A binder for this site must fit a surface assembled from several helices, where aliphatic and aromatic side chains lie among charged ones. The chemical problem is to cover the nonpolar groups without leaving the charges short of water or a partner. The target is the organic hydroperoxide resistance transcriptional regulator from Burkholderiales.

Target sequence: MLEAELRRLAAFRVALRQFEFFSEQVSGKLGLTSQQYQALLVTLGDEGAVPFTLKVLAQKLNIKHNSAVGLVDRIEQLGLVVRRSCEDDRRSVRVELTARGKMVLNQLAIQHRRELHRVAPEFGRYFRHFARTVDETEWREPPRRGRKPAA

The starting minibinder, 66 residues with two helices: MKKKKKSSMKKIIMILAIIIKIKKYLAKAFAKFLLGPSPNSKKTKKQARRLIKEAEKAFKELPKSD

A model of the two together, with the target as the first chain:
Amino acid sequence: MLEAELRRLAAFRVALRQFEFFSEQVSGKLGLTSQQYQALLVTLGDEGAVPFTLKVLAQKLNIKHNSAVGLVDRIEQLGLVVRRSCEDDRRSVRVELTARGKMVLNQLAIQHRRELHRVAPEFGRYFRHFARTVDETEWREPPRRGRKPAA
Amino acid sequence: MKKKKKSSMKKIIMILAIIIKIKKYLAKAFAKFLLGPSPNSKKTKKQARRLIKEAEKAFKELPKSD
């Protein structure tokens, strides 16, 4: 069980890296790094009621705040996002896609469509297997030896 | 242009965003698995399960090229 799951995760990581390489090539044709592309994607996903701040962007990308500042500087220089101050907290900076940013994301989606169809059967099999594995490993954390003394 | 094209593009963008989230969770799960820290935290495992199920559904609903 454990060794087979490690092999499956490793195989999925290889497949994911190959897809990521494709995304880097497509983004590069539009003058974007992979991280800039990812920033645009997560910014679009949060155009809802909750303010999308630099802190939220850093959290979604799993990067440090200073890295998020520099990243937003670069995509703002490209005209893809704008910074806005929050009216209820002027120290908080909101990030919003411009019309050009939305257009660039749509162009990236067009370029990814065929590749997503190509990988979908393999990725679907991985996701179905992982979903079953998570369900089958609904294992409770065992009591620690010092947590509750045996009577 | 057809409105079908706009809806199809939004689904593609959503799938791409899900893939980014899955990459993040796979990195965390792999590290915890190899380093052997605490067994599966209930919150992290629930989030991973939800995300995996979302990905499975999204790939099922991937717009066909028509």

All structures and binding changes here come from a model's assessment of predicted interfaces, not from measurement. Each design mutates the incumbent, the best binder so far. Residues belong to the binder unless labelled as the target's.

## Design 1

With I to W at position 12 and A to F at position 17, computed binding goes down. In the incumbent's first helix, I12 lies against target A109, R113 and L116, while A17 grazes target L41. The larger rings may not fit, but the mutant cannot be placed reliably enough to tell.

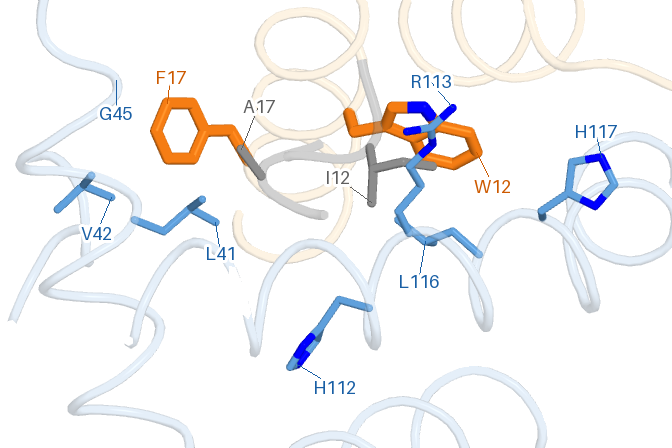
Mutations at positions 12 (I to W) and 17 (A to F) near target L41, R113 and L116, with old side chains gray, new ones orange and target residues blue. These views use one predicted model apiece and draw its polar contacts as dashes; the text goes by what most predictions agree on, which may be fewer bonds.

## Design 2

Combining F to I at position 30, F to L at 33, I to T at 52 and E to D at 56 has a negative predicted effect. All shrink side chains, including I52, which meets target F127, F130 and A131 from the second helix. No dependable pose emerges to single out a cause.

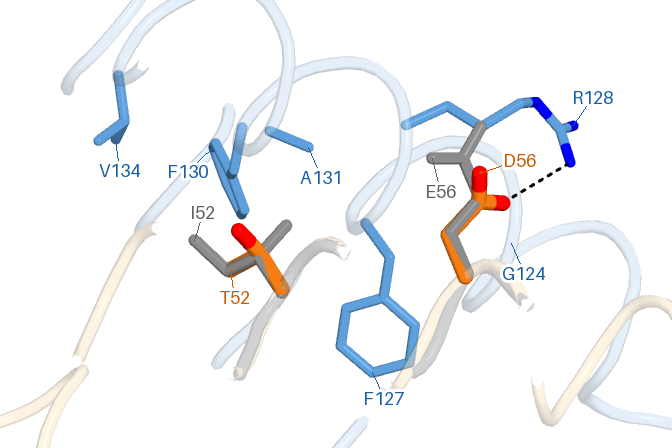
I to T at 52 and E to D at 56, near target F127, R128 and F130.

## Design 3

I to F at position 20 is expected to give a weaker binder. The isoleucine rests against target Q38 and L41. Where the ring would sit is uncertain, so contacts cannot explain the loss.

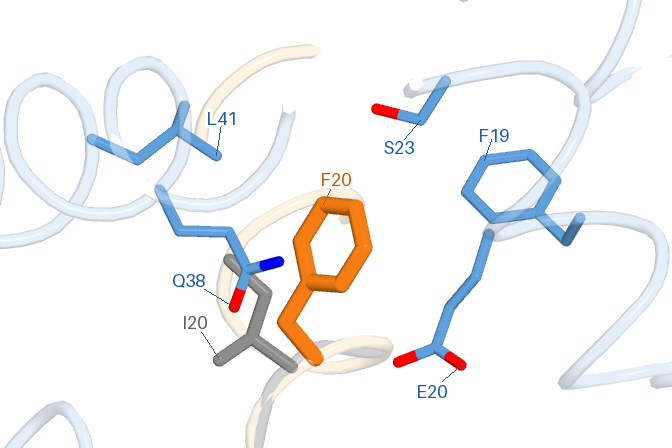
I to F at 20, beside target Q38 and L41.

## Design 4

K to H at position 10 leaves computed binding about level. The lysine has no steady partner and the histidine only brushes target E47, suggesting a peripheral position. The starting design remains the incumbent.

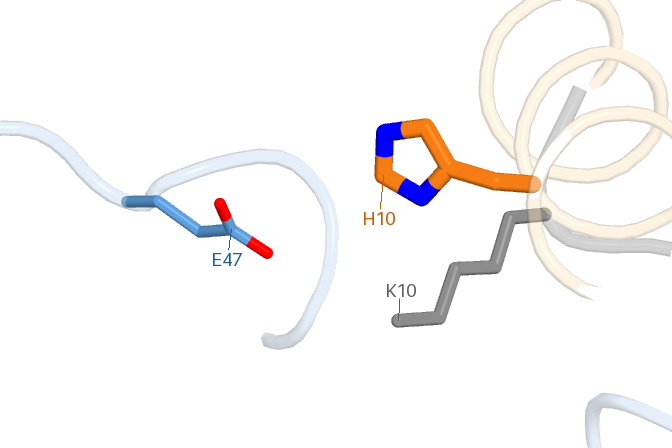
K to H at 10, beside target E47.

## Design 5

With I to A at position 15 and F to M at position 33, the modelled interaction gets stronger. Alanine gives up isoleucine's contact with target L116, while methionine settles against target V134, replacing a ring that only skimmed target L6. The new nonpolar contact may outweigh the lost one, though neither mutation is tested alone. Both are carried forward.

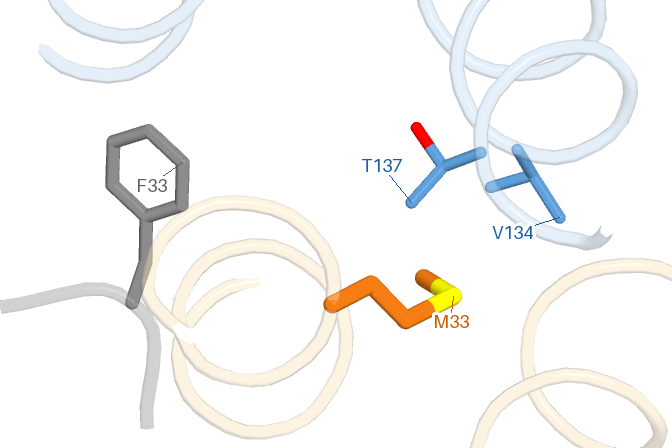
F to M at 33 near target V134 and T137, with the old binder laid onto the new pose.

## Design 6

A to P at position 55 and D to F at position 66 have a strongly negative predicted effect. In the incumbent, A55 touches target F127 and D66 forms a salt bridge with target R113. The mutant's placement is unresolved, but proline may distort the second helix, and phenylalanine cannot pair with a charge as aspartate does.

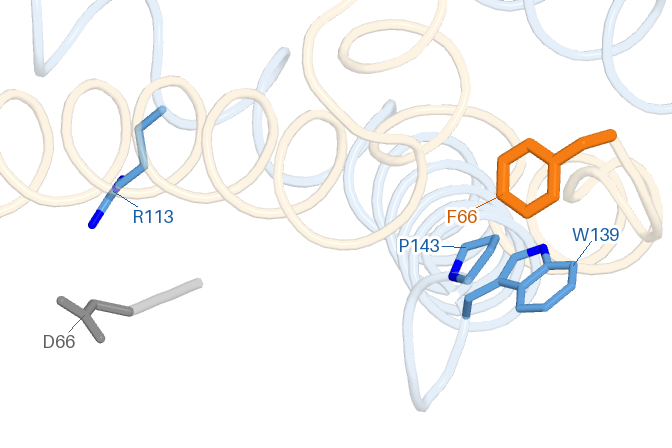
D to F at 66 near target R113 and W139, laid onto the earlier pose.

## Design 7

L to V at position 26 is predicted to be roughly neutral and is not kept. Valine preserves the contact with target F12 and adds target R13, so a shorter aliphatic group seems adequate here.

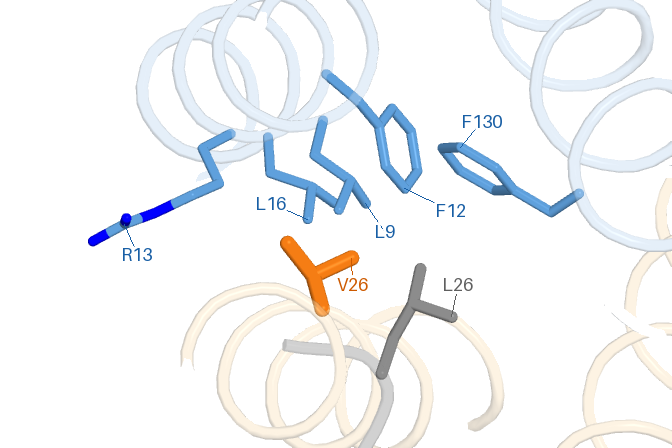
L to V at 26, near target F12 and R13.

## Design 8

Computed binding falls with I to T at position 52 and A to G at position 55. Threonine retains target F127 but loses target F130 and A131, and glycine hardly reaches target F127. Thinner coverage of this nonpolar patch is a likely cause, perhaps compounded by glycine's low helix propensity.

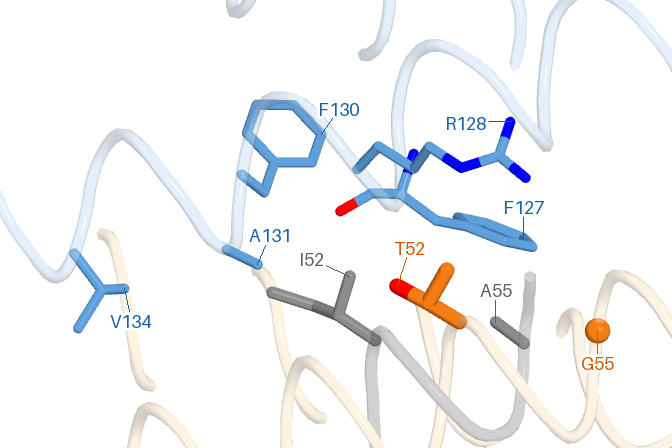
I to T at 52 and A to G at 55, facing target F127, F130 and A131.

## Design 9

L to P at position 16 makes the modelled interaction much weaker. The leucine sits among target F19, L41, A109, H112 and L116. The mutant has no trustworthy pose, but proline probably both vacates this pocket and disturbs the first helix, since it lacks a backbone amide hydrogen.

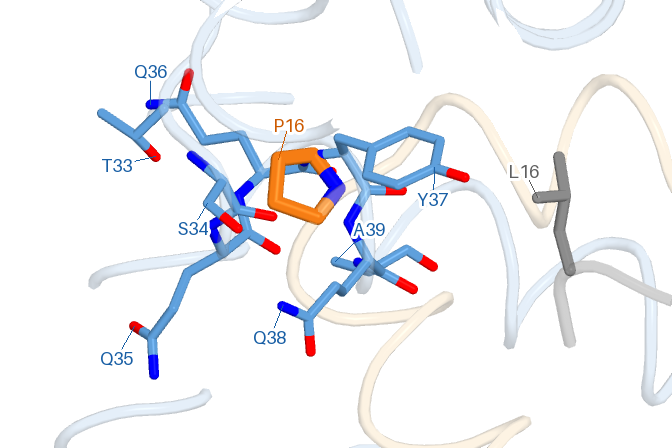
L to P at 16, laid onto the earlier pose, with target Y37 and Q38.

## Design 10

I to V at position 13 with K to E at position 45 is expected to be a weaker binder. Valine keeps target L41 and L44 but no longer reaches target A109. Glutamate forfeits lysine's hydrogen bond to the backbone of target T137 and brings a like charge near target E138. Either change could be responsible.

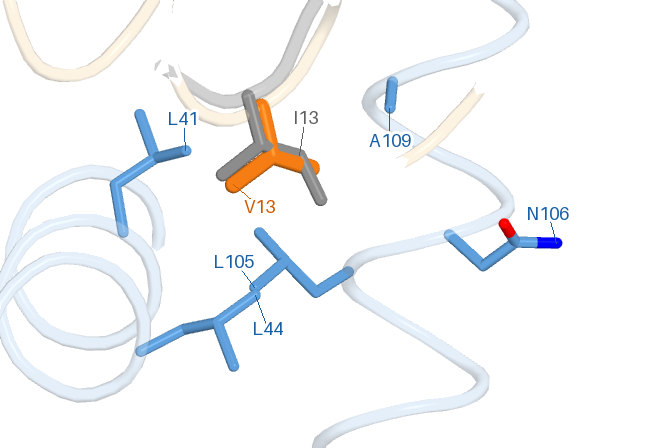
I to V at 13, among target L41, L44 and A109.

## Design 11

K to R at position 23, A to R at 27, E to M at 56 and D to Y at 66 together leave computed binding about the same. R23 preserves the salt bridge to target E20 and adds contact with target L16, whereas Y66 loses the bridge to target R113. Gains and losses may cancel, and the incumbent stands.

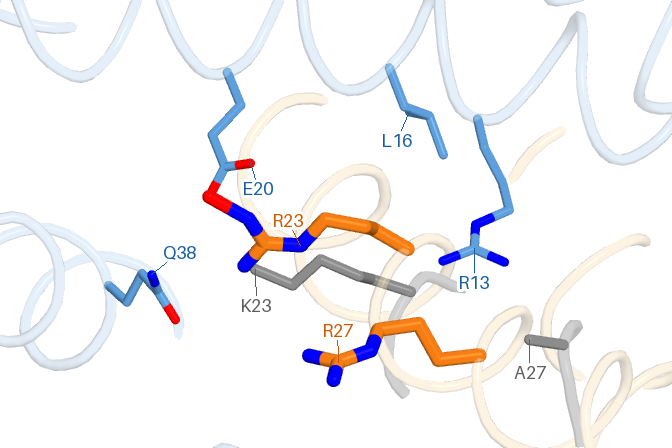
K to R at 23 and A to R at 27, near target R13, L16 and E20.

## Design 12

The predicted effect is negative for I to F at position 20, A to G at 55, E to F at 56 and K to S at 64. F20 trades target L41 and V42 for the polar target S23, and G55 largely withdraws from target F127. Both losses of nonpolar contact plausibly contribute.

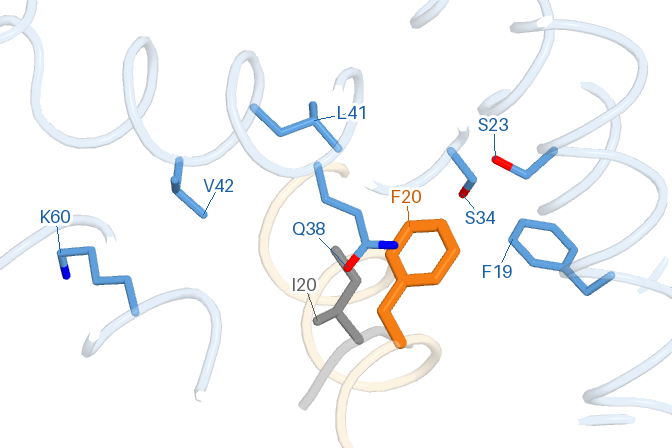
I to F at 20, near target S23, Q38, L41 and V42.

## Design 13

I to R at position 52 weakens the modelled interaction. Arginine leaves target F130 and A131 to lie along target F127 and R128, and the binder shifts. The patch apparently accommodates a compact hydrocarbon better than a long, charged chain.

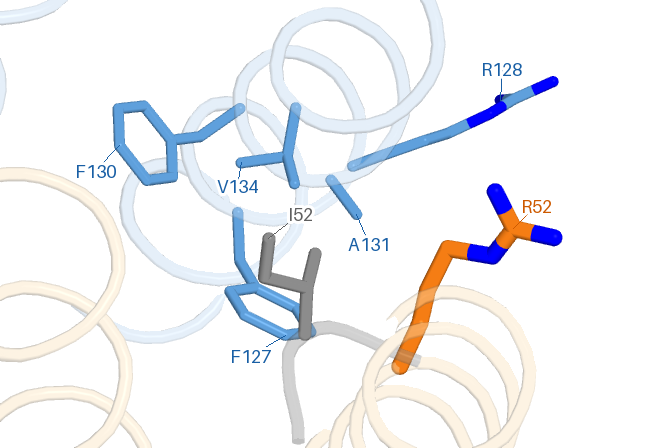
I to R at 52, near target F127, R128 and F130.

## Design 14

K to H at position 23 and A to V at position 48 raise computed binding. Histidine replaces the salt bridge to target E20 with a hydrogen bond and also leans on target L16, while valine makes a faint new contact with target V134. A polar ring may suit the mixed surface facing position 23, although the credit cannot be divided. This becomes the incumbent.

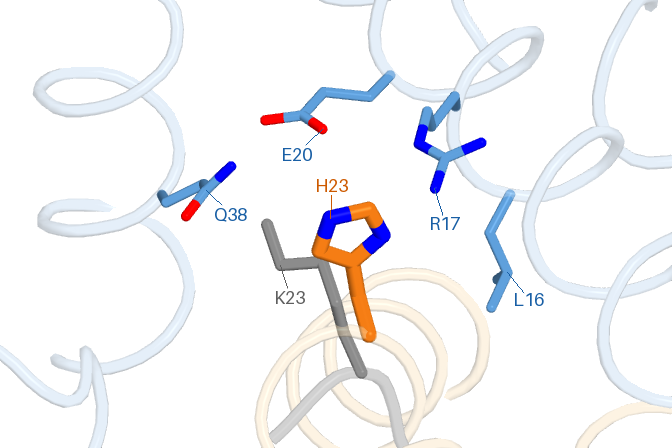
K to H at 23, beside target L16 and E20.

## Design 15

L to A at position 16, F to I at 30, L to M at 34 and L to K at 62 send computed binding sharply down. In the incumbent, L16 fills its pocket, F30 and L34 meet the target's N-terminal helix, and L62 covers target L116. Emptying the pocket is a reasonable suspect, but there is no reliable mutant structure to confirm it.

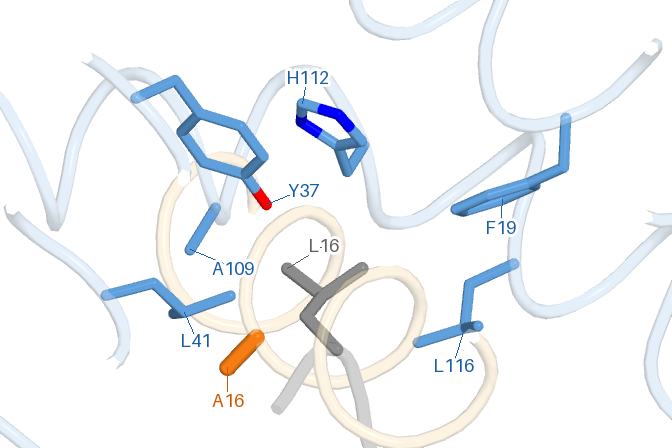
L to A at 16 among target F19, L41 and H112, laid onto the earlier pose.

## Design 16

I to F at position 20 with S to R at position 41 has essentially no predicted effect, so neither is retained. Here the ring keeps target Q38 and L41 and adds target F19, S23 and Y37, while R41 finds no steady partner. Tolerance of phenylalanine seems to depend on the surrounding sequence.

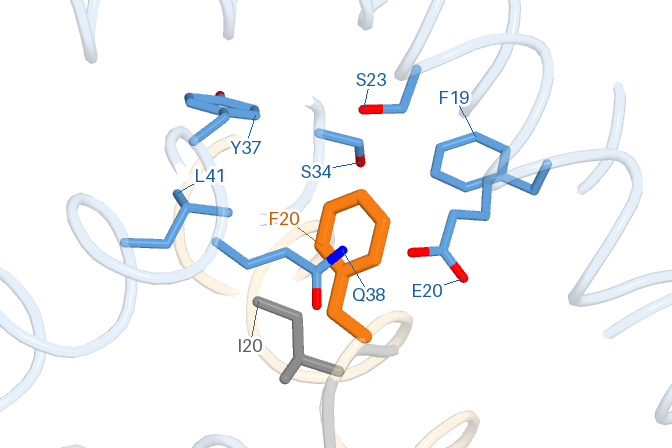
I to F at 20, among target F19, Y37, Q38 and L41.

## Design 17

F to V at position 30, M to F at 33, S to R at 41 and E to L at 56 are expected to give a stronger binder. V30 keeps target L9 and F130 but releases target T133 and V134, while the restored F33 covers target V134 and T137. The smaller residue may make room for the ring one turn away. R41 also meets target W139, and L56 spans target F127 and R128, so the gain cannot be assigned. All are carried forward.

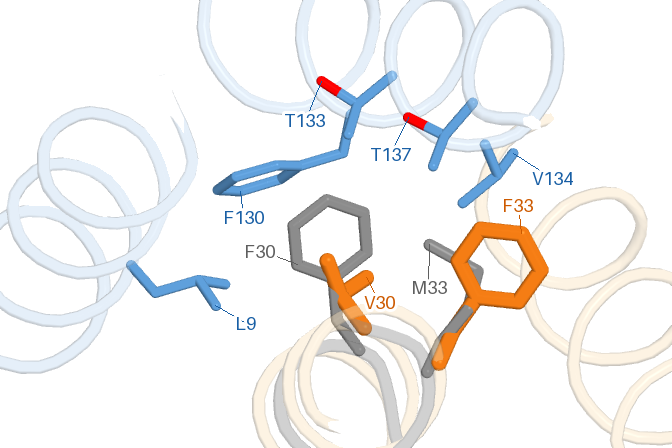
F to V at 30 and M to F at 33, near target L9, F130, V134 and T137.

## Design 18

With L to Q at position 16 and G to V at position 36, the modelled interaction gets far weaker. Glutamine hydrogen-bonds to target Y37 and the backbone of target A109 but loses target F19 and L116. Those bonds probably fail to repay the cost of burying an amide. Valine, which loses glycine's slight touch on target W139, may also strain the loop.

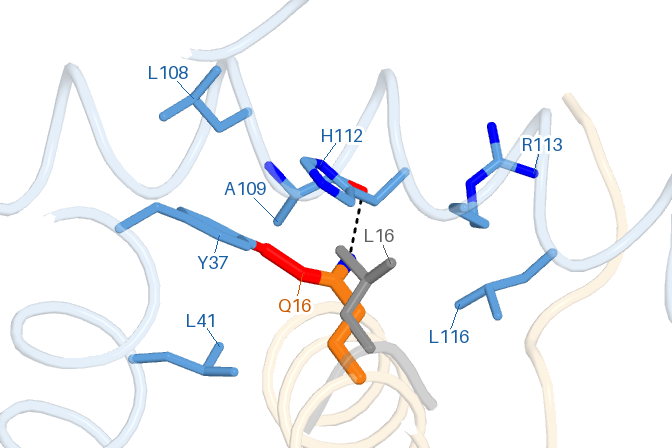
L to Q at 16, among target Y37, L41, A109 and H112.

## Design 19

K to I at position 21 has a positive predicted effect. The lysine lies close to target K60, whereas the uncharged isoleucine merely grazes it, so relief of repulsion is the likely benefit. Elsewhere, A17 gains contact with target L41, L26 with target F12, and K45 forms a salt bridge with target D135. The mutation is kept.

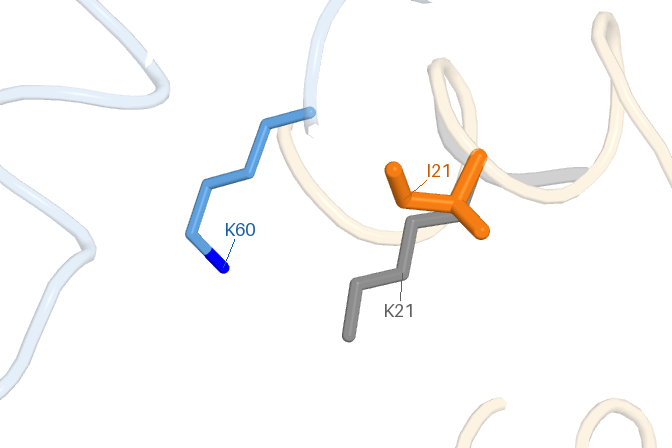
K to I at 21, beside target K60.

## What the site asks of a binder

Design 19 is the best overall and is predicted to bind far more strongly than the start. It carries A15, I21, H23, V30, R41, V48 and L56, with position 33 back to its original phenylalanine.

Final sequence: MKKKKKSSMKKIIMALAIIIIIHKYLAKAVAKFLLGPSPNRKKTKKQVRRLIKEALKAFKELPKSD

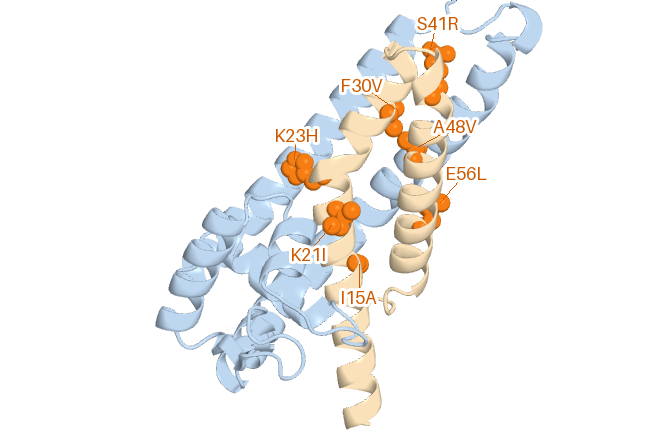
The final complex, with the target pale blue, the binder pale orange and side chains that differ from the start as orange spheres.

The predictions favor two nonpolar anchors. On the first helix, leucine at 16 occupies the pocket of target F19, L41, H112 and L116, flanked by isoleucines at 13 and 20. On the second, isoleucine at 52 covers target F127, F130 and A131, with A55 and F59 also meeting target F127. Favored combinations add histidine at 23 beside target L16 and E20, and valine at 30 with phenylalanine at 33 along target F130 and V134. Around these, the model pairs opposite charges: K45 and R49 with target D135, and D66 with target R113.

The predictions argue against proline in either helix, small or polar residues at 16, polar or charged ones at 52, and glycine at 55, though several of these appear only alongside other mutations. Aromatic bulk at 12, 17 or 20 brings no computed gain. Like charges across the interface are best avoided, most clearly at position 21, where an uncharged side chain is favored beside target K60.